Designing a helical minibinder for a DUF29 domain-containing protein

How can a small helical protein cover a surface that is greasy in one place and highly charged in another? This site on a DUF29 domain-containing protein poses that problem, with exposed leucines, isoleucine and valine giving way to acidic side chains and a stretch rich in lysine and arginine.

Target sequence: MEELLELRQFLEQGKIHEALLLVDELEEMSLSDKINKIDSYGVILLIHLIKQKAEKRSTRSWDVSIENTVREINKINKRRKSGGFYLNQAELIDILQQGYQVALKRAALEAFEGRYEAQELAAMVDQQETLTEALKLIQQ

Starting binder, 72 residues: HSAAYYFRQAMRVLEGLEAVDAAMEAAKEMISESEDGEEEEELEDRLDALEDEMLALLKMMRRLLKKLIKSQ

Predicted starting complex, target first:
Amino acid sequence: MEELLELRQFLEQGKIHEALLLVDELEEMSLSDKINKIDSYGVILLIHLIKQKAEKRSTRSWDVSIENTVREINKINKRRKSGGFYLNQAELIDILQQGYQVALKRAALEAFEGRYEAQELAAMVDQQETLTEALKLIQQ
Amino acid sequence: HSAAYYFRQAMRVLEGLEAVDAAMEAAKEMISESEDGEEEEELEDRLDALEDEMLALLKMMRRLLKKLIKSQ
């Protein structure tokens, strides 16, 4: 990692304030990577919840996908060393809300065998109920 | 403690960061080469644990650097 080489150089040169700024940047980059992973899994979770609500049914495959996605989100969000979680409830709902439109468009390709456009599918599914359900599943 | 103490501790944490980074790069390479879903899942878990360790070391480094600045 080039940034660790730069950190070593700052420390060896006695540039401690520059080293501290770089440490802050590295931590932000690592947290950003976790957020991106949670966002990706969150979209998958929402796709399946939207399909369930629109079609008023579920399948074993959809149930397993939901369960696996919730498990993955919690694994990424758990602080293994200090305990607790990286993202709180408000941060999780923000991520899910930002991903909802993508999830809706992707769900429209699958729900009812692709019969409806995303806008038509949106009329069948309450967004806030779906987001609330997703958050409830993540936090159990 | 002295500035020299905090600097030495910072260099030890840096060595830890470098070791964790190397382990993460090795895990990523093994994931890209894996054709076994169970093996890949285990490597992903290992990578997640290494990322958490990286964050813990970075927090420790921040504390040491702040103390180093204060001790100067």

All structures and outcomes here are computed predictions, not laboratory measurements. The binder's first helix lies against target Met1 through Leu11, and its second runs from the basic region around target Lys75 and Arg80 to target Ile16. Each trial changes binder residues in the current lead, initially the starting design, and is compared with that lead.

What does Asp52Ser+Met61Gln do? Predicted binding is essentially unchanged, and the starting design stays. In the second helix, Ser52 gives up the aspartate's salt bridge to target Lys34 and hydrogen bond to Tyr86, resting against target Arg79 instead. Gln61 touches target Val23 as methionine did.

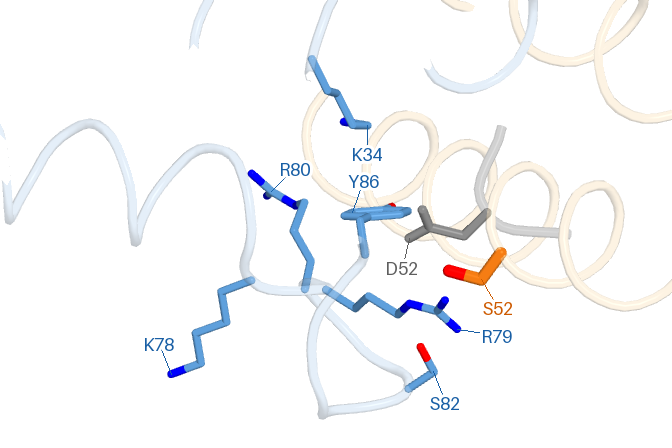
Asp52Ser near target Lys34, Arg79, Arg80 and Tyr86, with the old side chain gray, the new one orange and target residues blue. Here and below, any dashes link polar atoms that lie close in one sampled model; the text goes by what most predictions agree on, which may be fewer bonds.

How does Asp21Leu+Leu55Met+Leu68Ile fare? It performs about as well in silico and is not kept. Leu21 still lies against target Met1 and Leu4 but cannot hydrogen bond to the Met1 backbone. Met55 retains target Ser30 and Tyr86 while losing Glu27, and Ile68 preserves the contact with target Ile16.

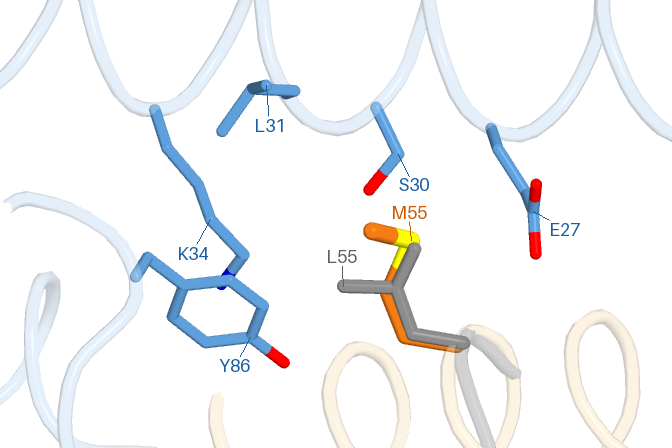
Leu55Met beside target Glu27, Ser30 and Tyr86.

What about Leu14Ile+Arg62Phe? Predicted binding hardly moves, so the current lead stays. Ile14, in the first helix, holds target Leu7 and Arg8 but loses Leu11. Phe62 trades salt bridges with target Asp24 and Glu27 for packing across Leu20, Val23 and Asp24, suggesting that those charge pairs are dispensable.

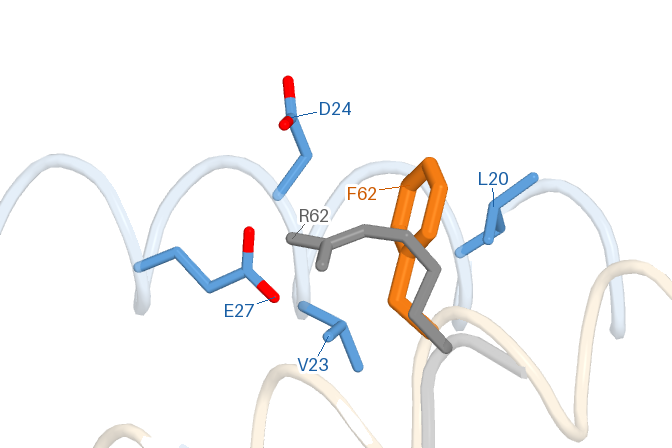
Arg62Phe among target Leu20, Val23, Asp24 and Glu27.

What follows from Glu41Gln+Asp48Asn? The pair is predicted to strengthen binding and becomes the current lead. Asp48 only grazed target Arg80, whereas Asn48 hydrogen bonds to target Lys34 and the backbone of Lys75. An amide can donate as well as accept hydrogen bonds, which may explain the fit. Gln41, previously without a steady partner, brushes target Glu72 and Lys75, and either change could contribute.

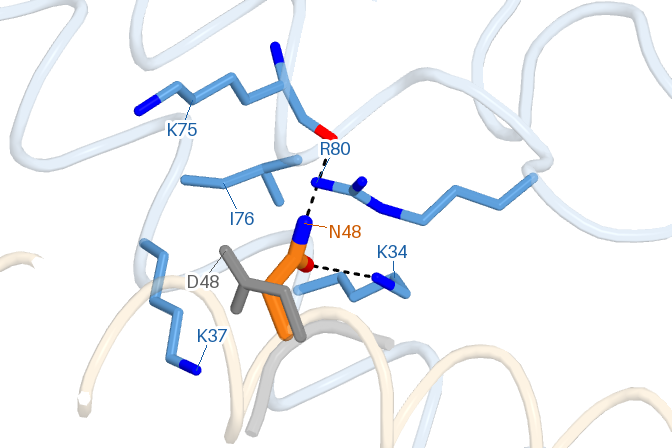
Asp48Asn with target Lys34, Lys75 and Arg80.

How does Leu17Met+Glu53Tyr compare? It underperforms in silico and is dropped. Met17 adds target Leu7 to its contact with Leu4, but Tyr53 finds no lasting partner where glutamate formed a salt bridge with target Lys81. Losing that charge pair is a plausible cost.

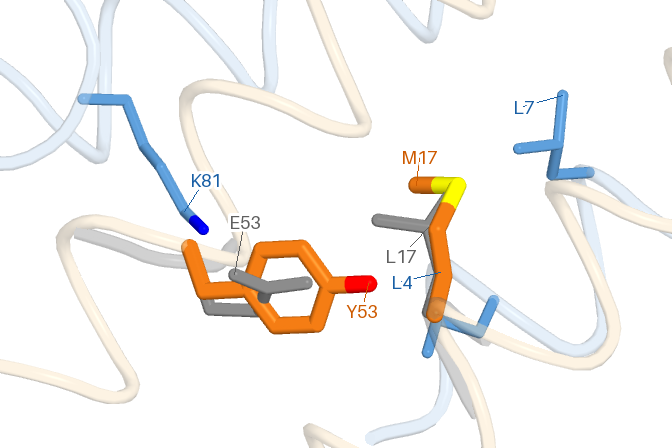
Leu17Met and Glu53Tyr with target Leu4, Leu7 and Lys81.

What happens with Leu14Ser+Asp21Leu+Leu65Phe? Predicted binding is reduced, and the current lead stands. Little Ser14 abandons the packing against target Leu7 and Leu11, and Leu21 again lacks the backbone hydrogen bond. Phe65 extends beyond target Ile16, Ala19 and Leu20 to Leu7, Leu11 and Val23, but binder Met61 and Lys66 lose their contacts. The ring may displace its neighbors.

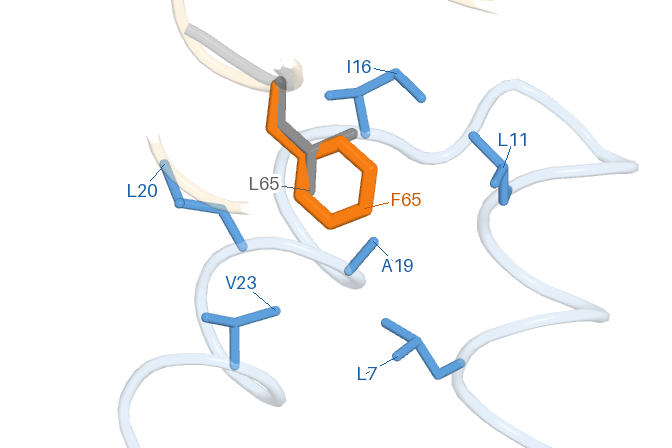
Leu65Phe against target Leu7, Leu11, Ile16, Ala19, Leu20 and Val23.

What is the effect of Asp21His+Glu44Gln+Leu47Pro? The set is predicted to weaken binding and is discarded. His21 keeps the aspartate's contacts with target Met1 and Leu4, while a faint touch on target Lys37 disappears at position 47 and appears at 44. These contacts explain little, though proline may disturb the second helix because it lacks a backbone NH.

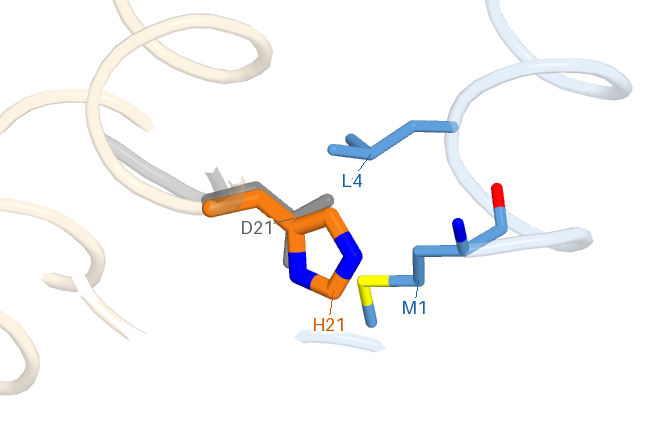
Asp21His next to target Met1 and Leu4.

Where does Glu53Arg+Leu55Phe+Met61Ile land? It falls behind the current lead in silico and is set aside. Phe55 keeps leucine's partners, including target Ser30, Lys34 and Tyr86, and Ile61 still meets target Val23. Arg53 loses the salt bridge to target Lys81, which a positive side chain cannot make. Binder Ala56 also leaves that lysine, and binder Leu58 leaves target Val23.

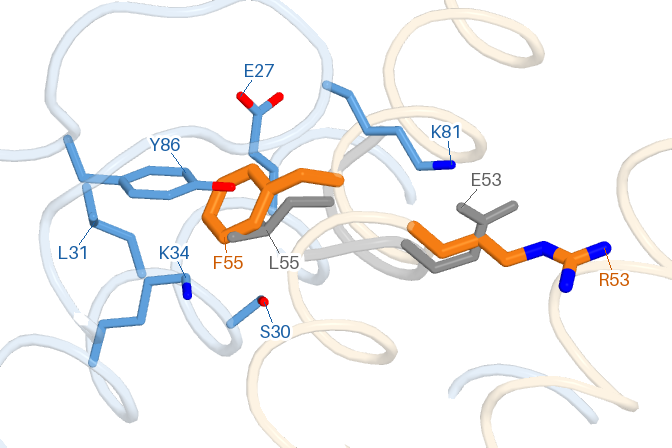
Leu55Phe and Glu53Arg with target Ser30, Lys34, Lys81 and Tyr86.

What does Leu14Glu+Glu44Met bring? Predicted binding is reduced, so neither change is kept. Glu14 retains target Leu7, Arg8 and Leu11 as neighbors, while Met44 only skims target Tyr41. Placing a carboxylate against leucines probably costs hydration, with no salt bridge to compensate.

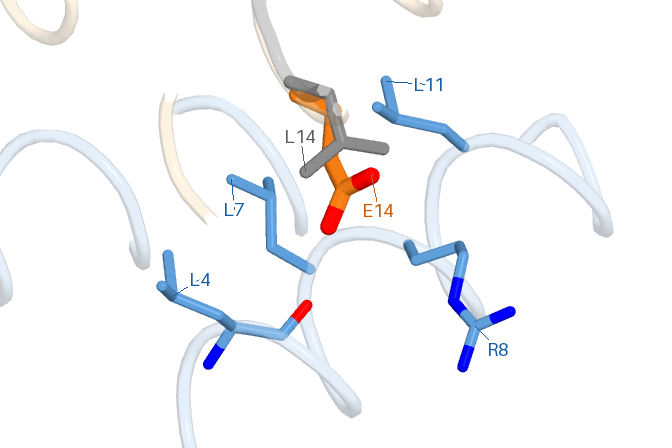
Leu14Glu beside target Leu7, Arg8 and Leu11.

How about Asn48Gln+Ala56Lys? This pair underperforms in silico and is not adopted. The longer Gln48 leans on target Lys75 but loses asparagine's hydrogen bonds, suggesting that reach matters. Lys56 puts positive charge beside target Lys81, where alanine had packed, and binder Glu53 loses its salt bridge there.

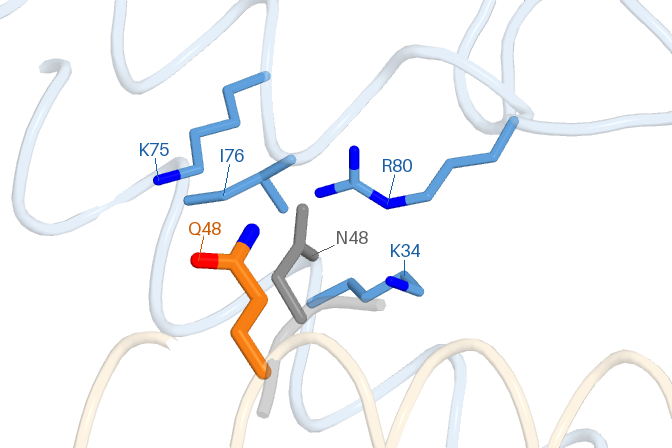
Asn48Gln near target Lys34 and Lys75.

What comes of Asp45Glu+Glu51Asp+Leu65Phe? The changes are predicted to weaken binding, leaving the current lead in place. Glu45 keeps the salt bridge to target Lys75. Asp51 switches its salt bridge from target Lys37 to Lys34 and hydrogen bonds to Ser30. Phe65 again spreads widely while binder Lys66 loses target Leu20, so the ring is a recurring suspect, although never tested alone.

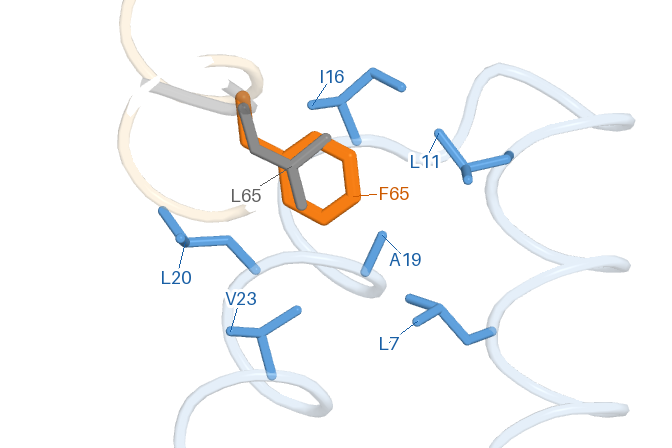
Leu65Phe with target Ile16, Ala19, Leu20 and Val23.

What does Asp52Ser+Glu53Arg yield? Predicted binding is reduced, and the pair is dropped. Ser52 has only a hydrogen bond to target Lys34, where aspartate paired with Lys34 and Arg80 and hydrogen bonded to Tyr86. Arg53 again forfeits target Lys81. Since Ser52 was tolerated in an earlier background, position 53 seems the likelier cause.

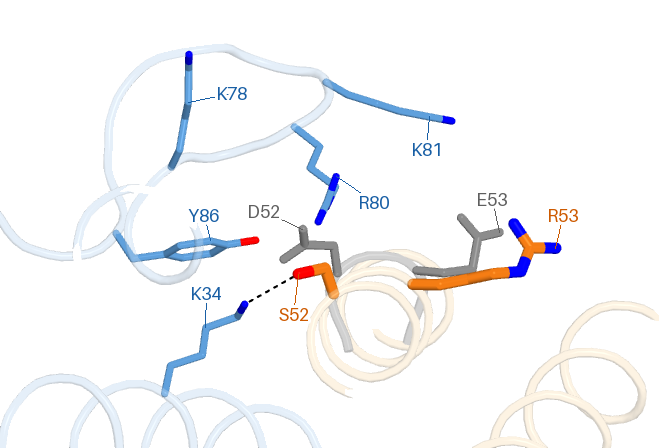
Asp52Ser and Glu53Arg facing target Lys34, Arg80, Lys81 and Tyr86.

How does Leu17Phe+Glu53Gln+Leu58Ile perform? It trails the current lead in silico and is left behind. Phe17 gains target Leu7, while Ile58 keeps target Leu26 and Glu27 but loses Val23. Gln53, similar to glutamate in shape but uncharged, fails to hold target Lys81, suggesting that this contact depends on charge.

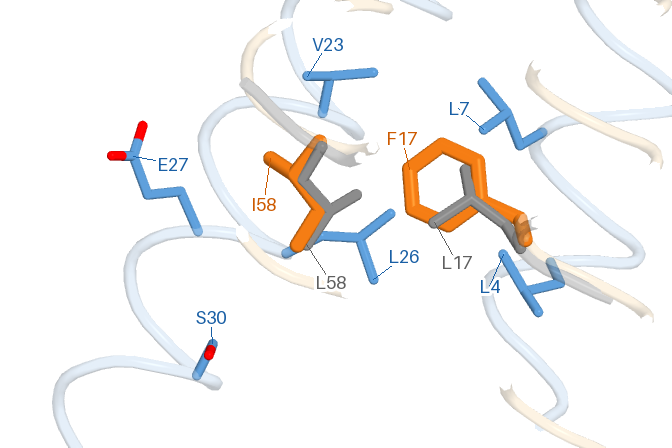
Leu58Ile and Leu17Phe with target Leu4, Leu7, Val23, Leu26 and Glu27.

What results from Glu51Ser+Leu55Ile+Lys59Glu? Predicted binding is improved, and this design becomes the current lead. Lys59 had no steady partner, whereas Glu59 forms a salt bridge with target Arg79, despite lying near target Glu27. Ser51 gives up the salt bridge to target Lys37, and Ile55 keeps target Ser30, Lys34 and Tyr86 while shedding Glu27 and Leu31. The charge reversal is an appealing explanation, but the trial does not isolate it.

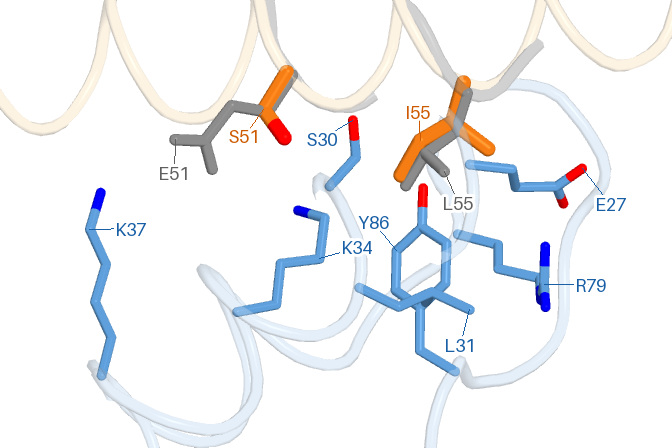
Leu55Ile and Glu51Ser with target Ser30, Lys34, Lys37 and Tyr86.

What happens under Leu14Val+Leu17Glu? Predicted binding is sharply reduced, and the current lead stays. The leucines had covered target Leu4, Leu7 and Arg8, but the variant cannot be placed reliably, so its contacts are unknown. Shrinking one side chain and charging the other may undermine the first helix's hydrophobic face.

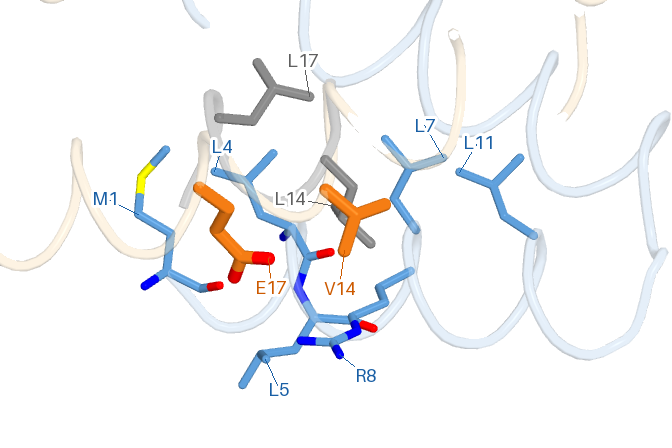
Leu14Val and Leu17Glu with target Leu4, Leu7 and Arg8.

What does Phe7Tyr+Arg62Ala do? It leaves predicted binding about unchanged and is not carried forward. Tyr7 still rests on target Leu11 and adds a hydrogen bond to its backbone. Ala62 loses the salt bridges to target Asp24 and Glu27, again suggesting that arginine is optional, although the changes could offset each other.

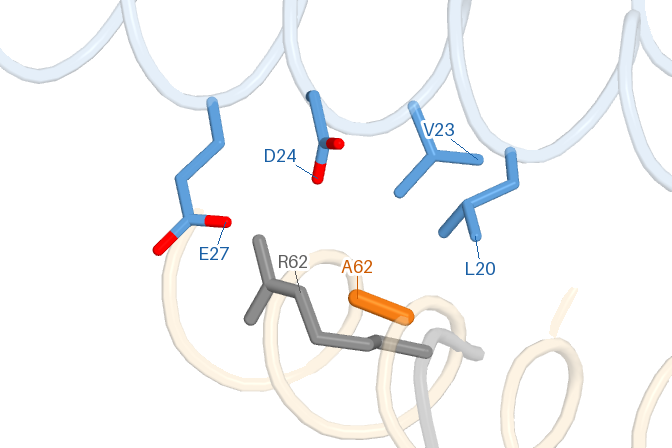
Arg62Ala near target Leu20, Val23, Asp24 and Glu27.

How does Asp21Phe+Glu44Thr+Leu58Met fare? It is predicted to weaken binding and is not kept. Phe21 lies on target Met1 and Leu4 without the backbone hydrogen bond, Thr44 loses a slight touch on target Lys37, and Met58 slips off target Val23. Binder Asn48 also loses its hydrogen bonds, so the cost may be spread along the interface.

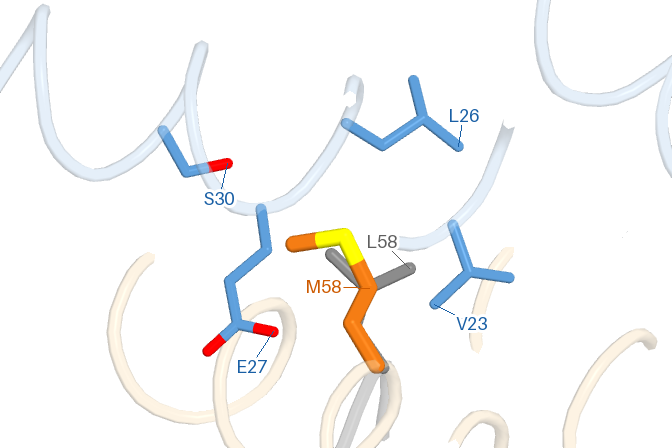
Leu58Met beside target Val23, Leu26 and Glu27.

The best design overall carries Glu41Gln+Asp48Asn+Glu51Ser+Leu55Ile+Lys59Glu. It outperforms the start by a wide margin in silico, and its interface is predicted with confidence.

Final binder: HSAAYYFRQAMRVLEGLEAVDAAMEAAKEMISESEDGEEEQELEDRLNALSDEMIALLEMMRRLLKKLIKSQ

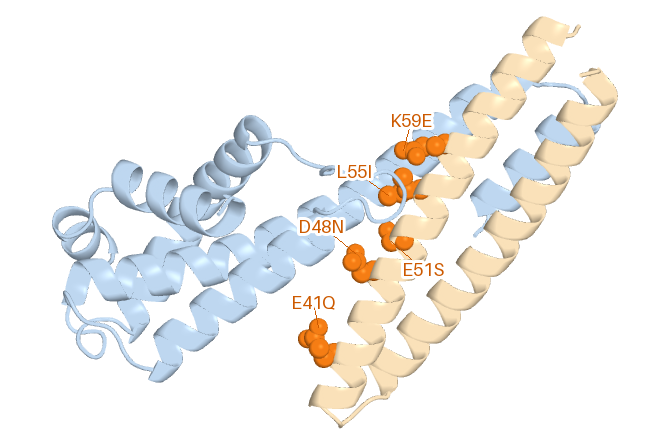
The final complex, with the target pale blue, the binder pale orange and side chains that differ from the start as orange spheres.

Because every trial combines changes, preferences at single positions remain inferences. On the target's greasy surface, the predictions favor aliphatic side chains: leucine or isoleucine at binder position 14 and leucine at 17 over target Leu4 and Leu7, leucine at 58 against target Val23, and leucine at 65 against target Ile16, Ala19 and Leu20. Binder positions 7 and 62 appear more forgiving.

In the target's basic region, the predictions favor well-placed acids and a short amide. Binder Asn48 reaches target Lys34 and the Lys75 backbone, while binder Asp45, Asp52, Glu53 and Glu59 pair with target Lys75, Arg80, Lys81 and Arg79, respectively. Glu53 has the most consistent support, as every design replacing it underperforms in silico. The predictions argue against positive charge facing target Lys81, small or charged residues on the binder's leucine face at 14 and 17, proline within the second helix, and a bulky ring at 65, however much extra surface it touches.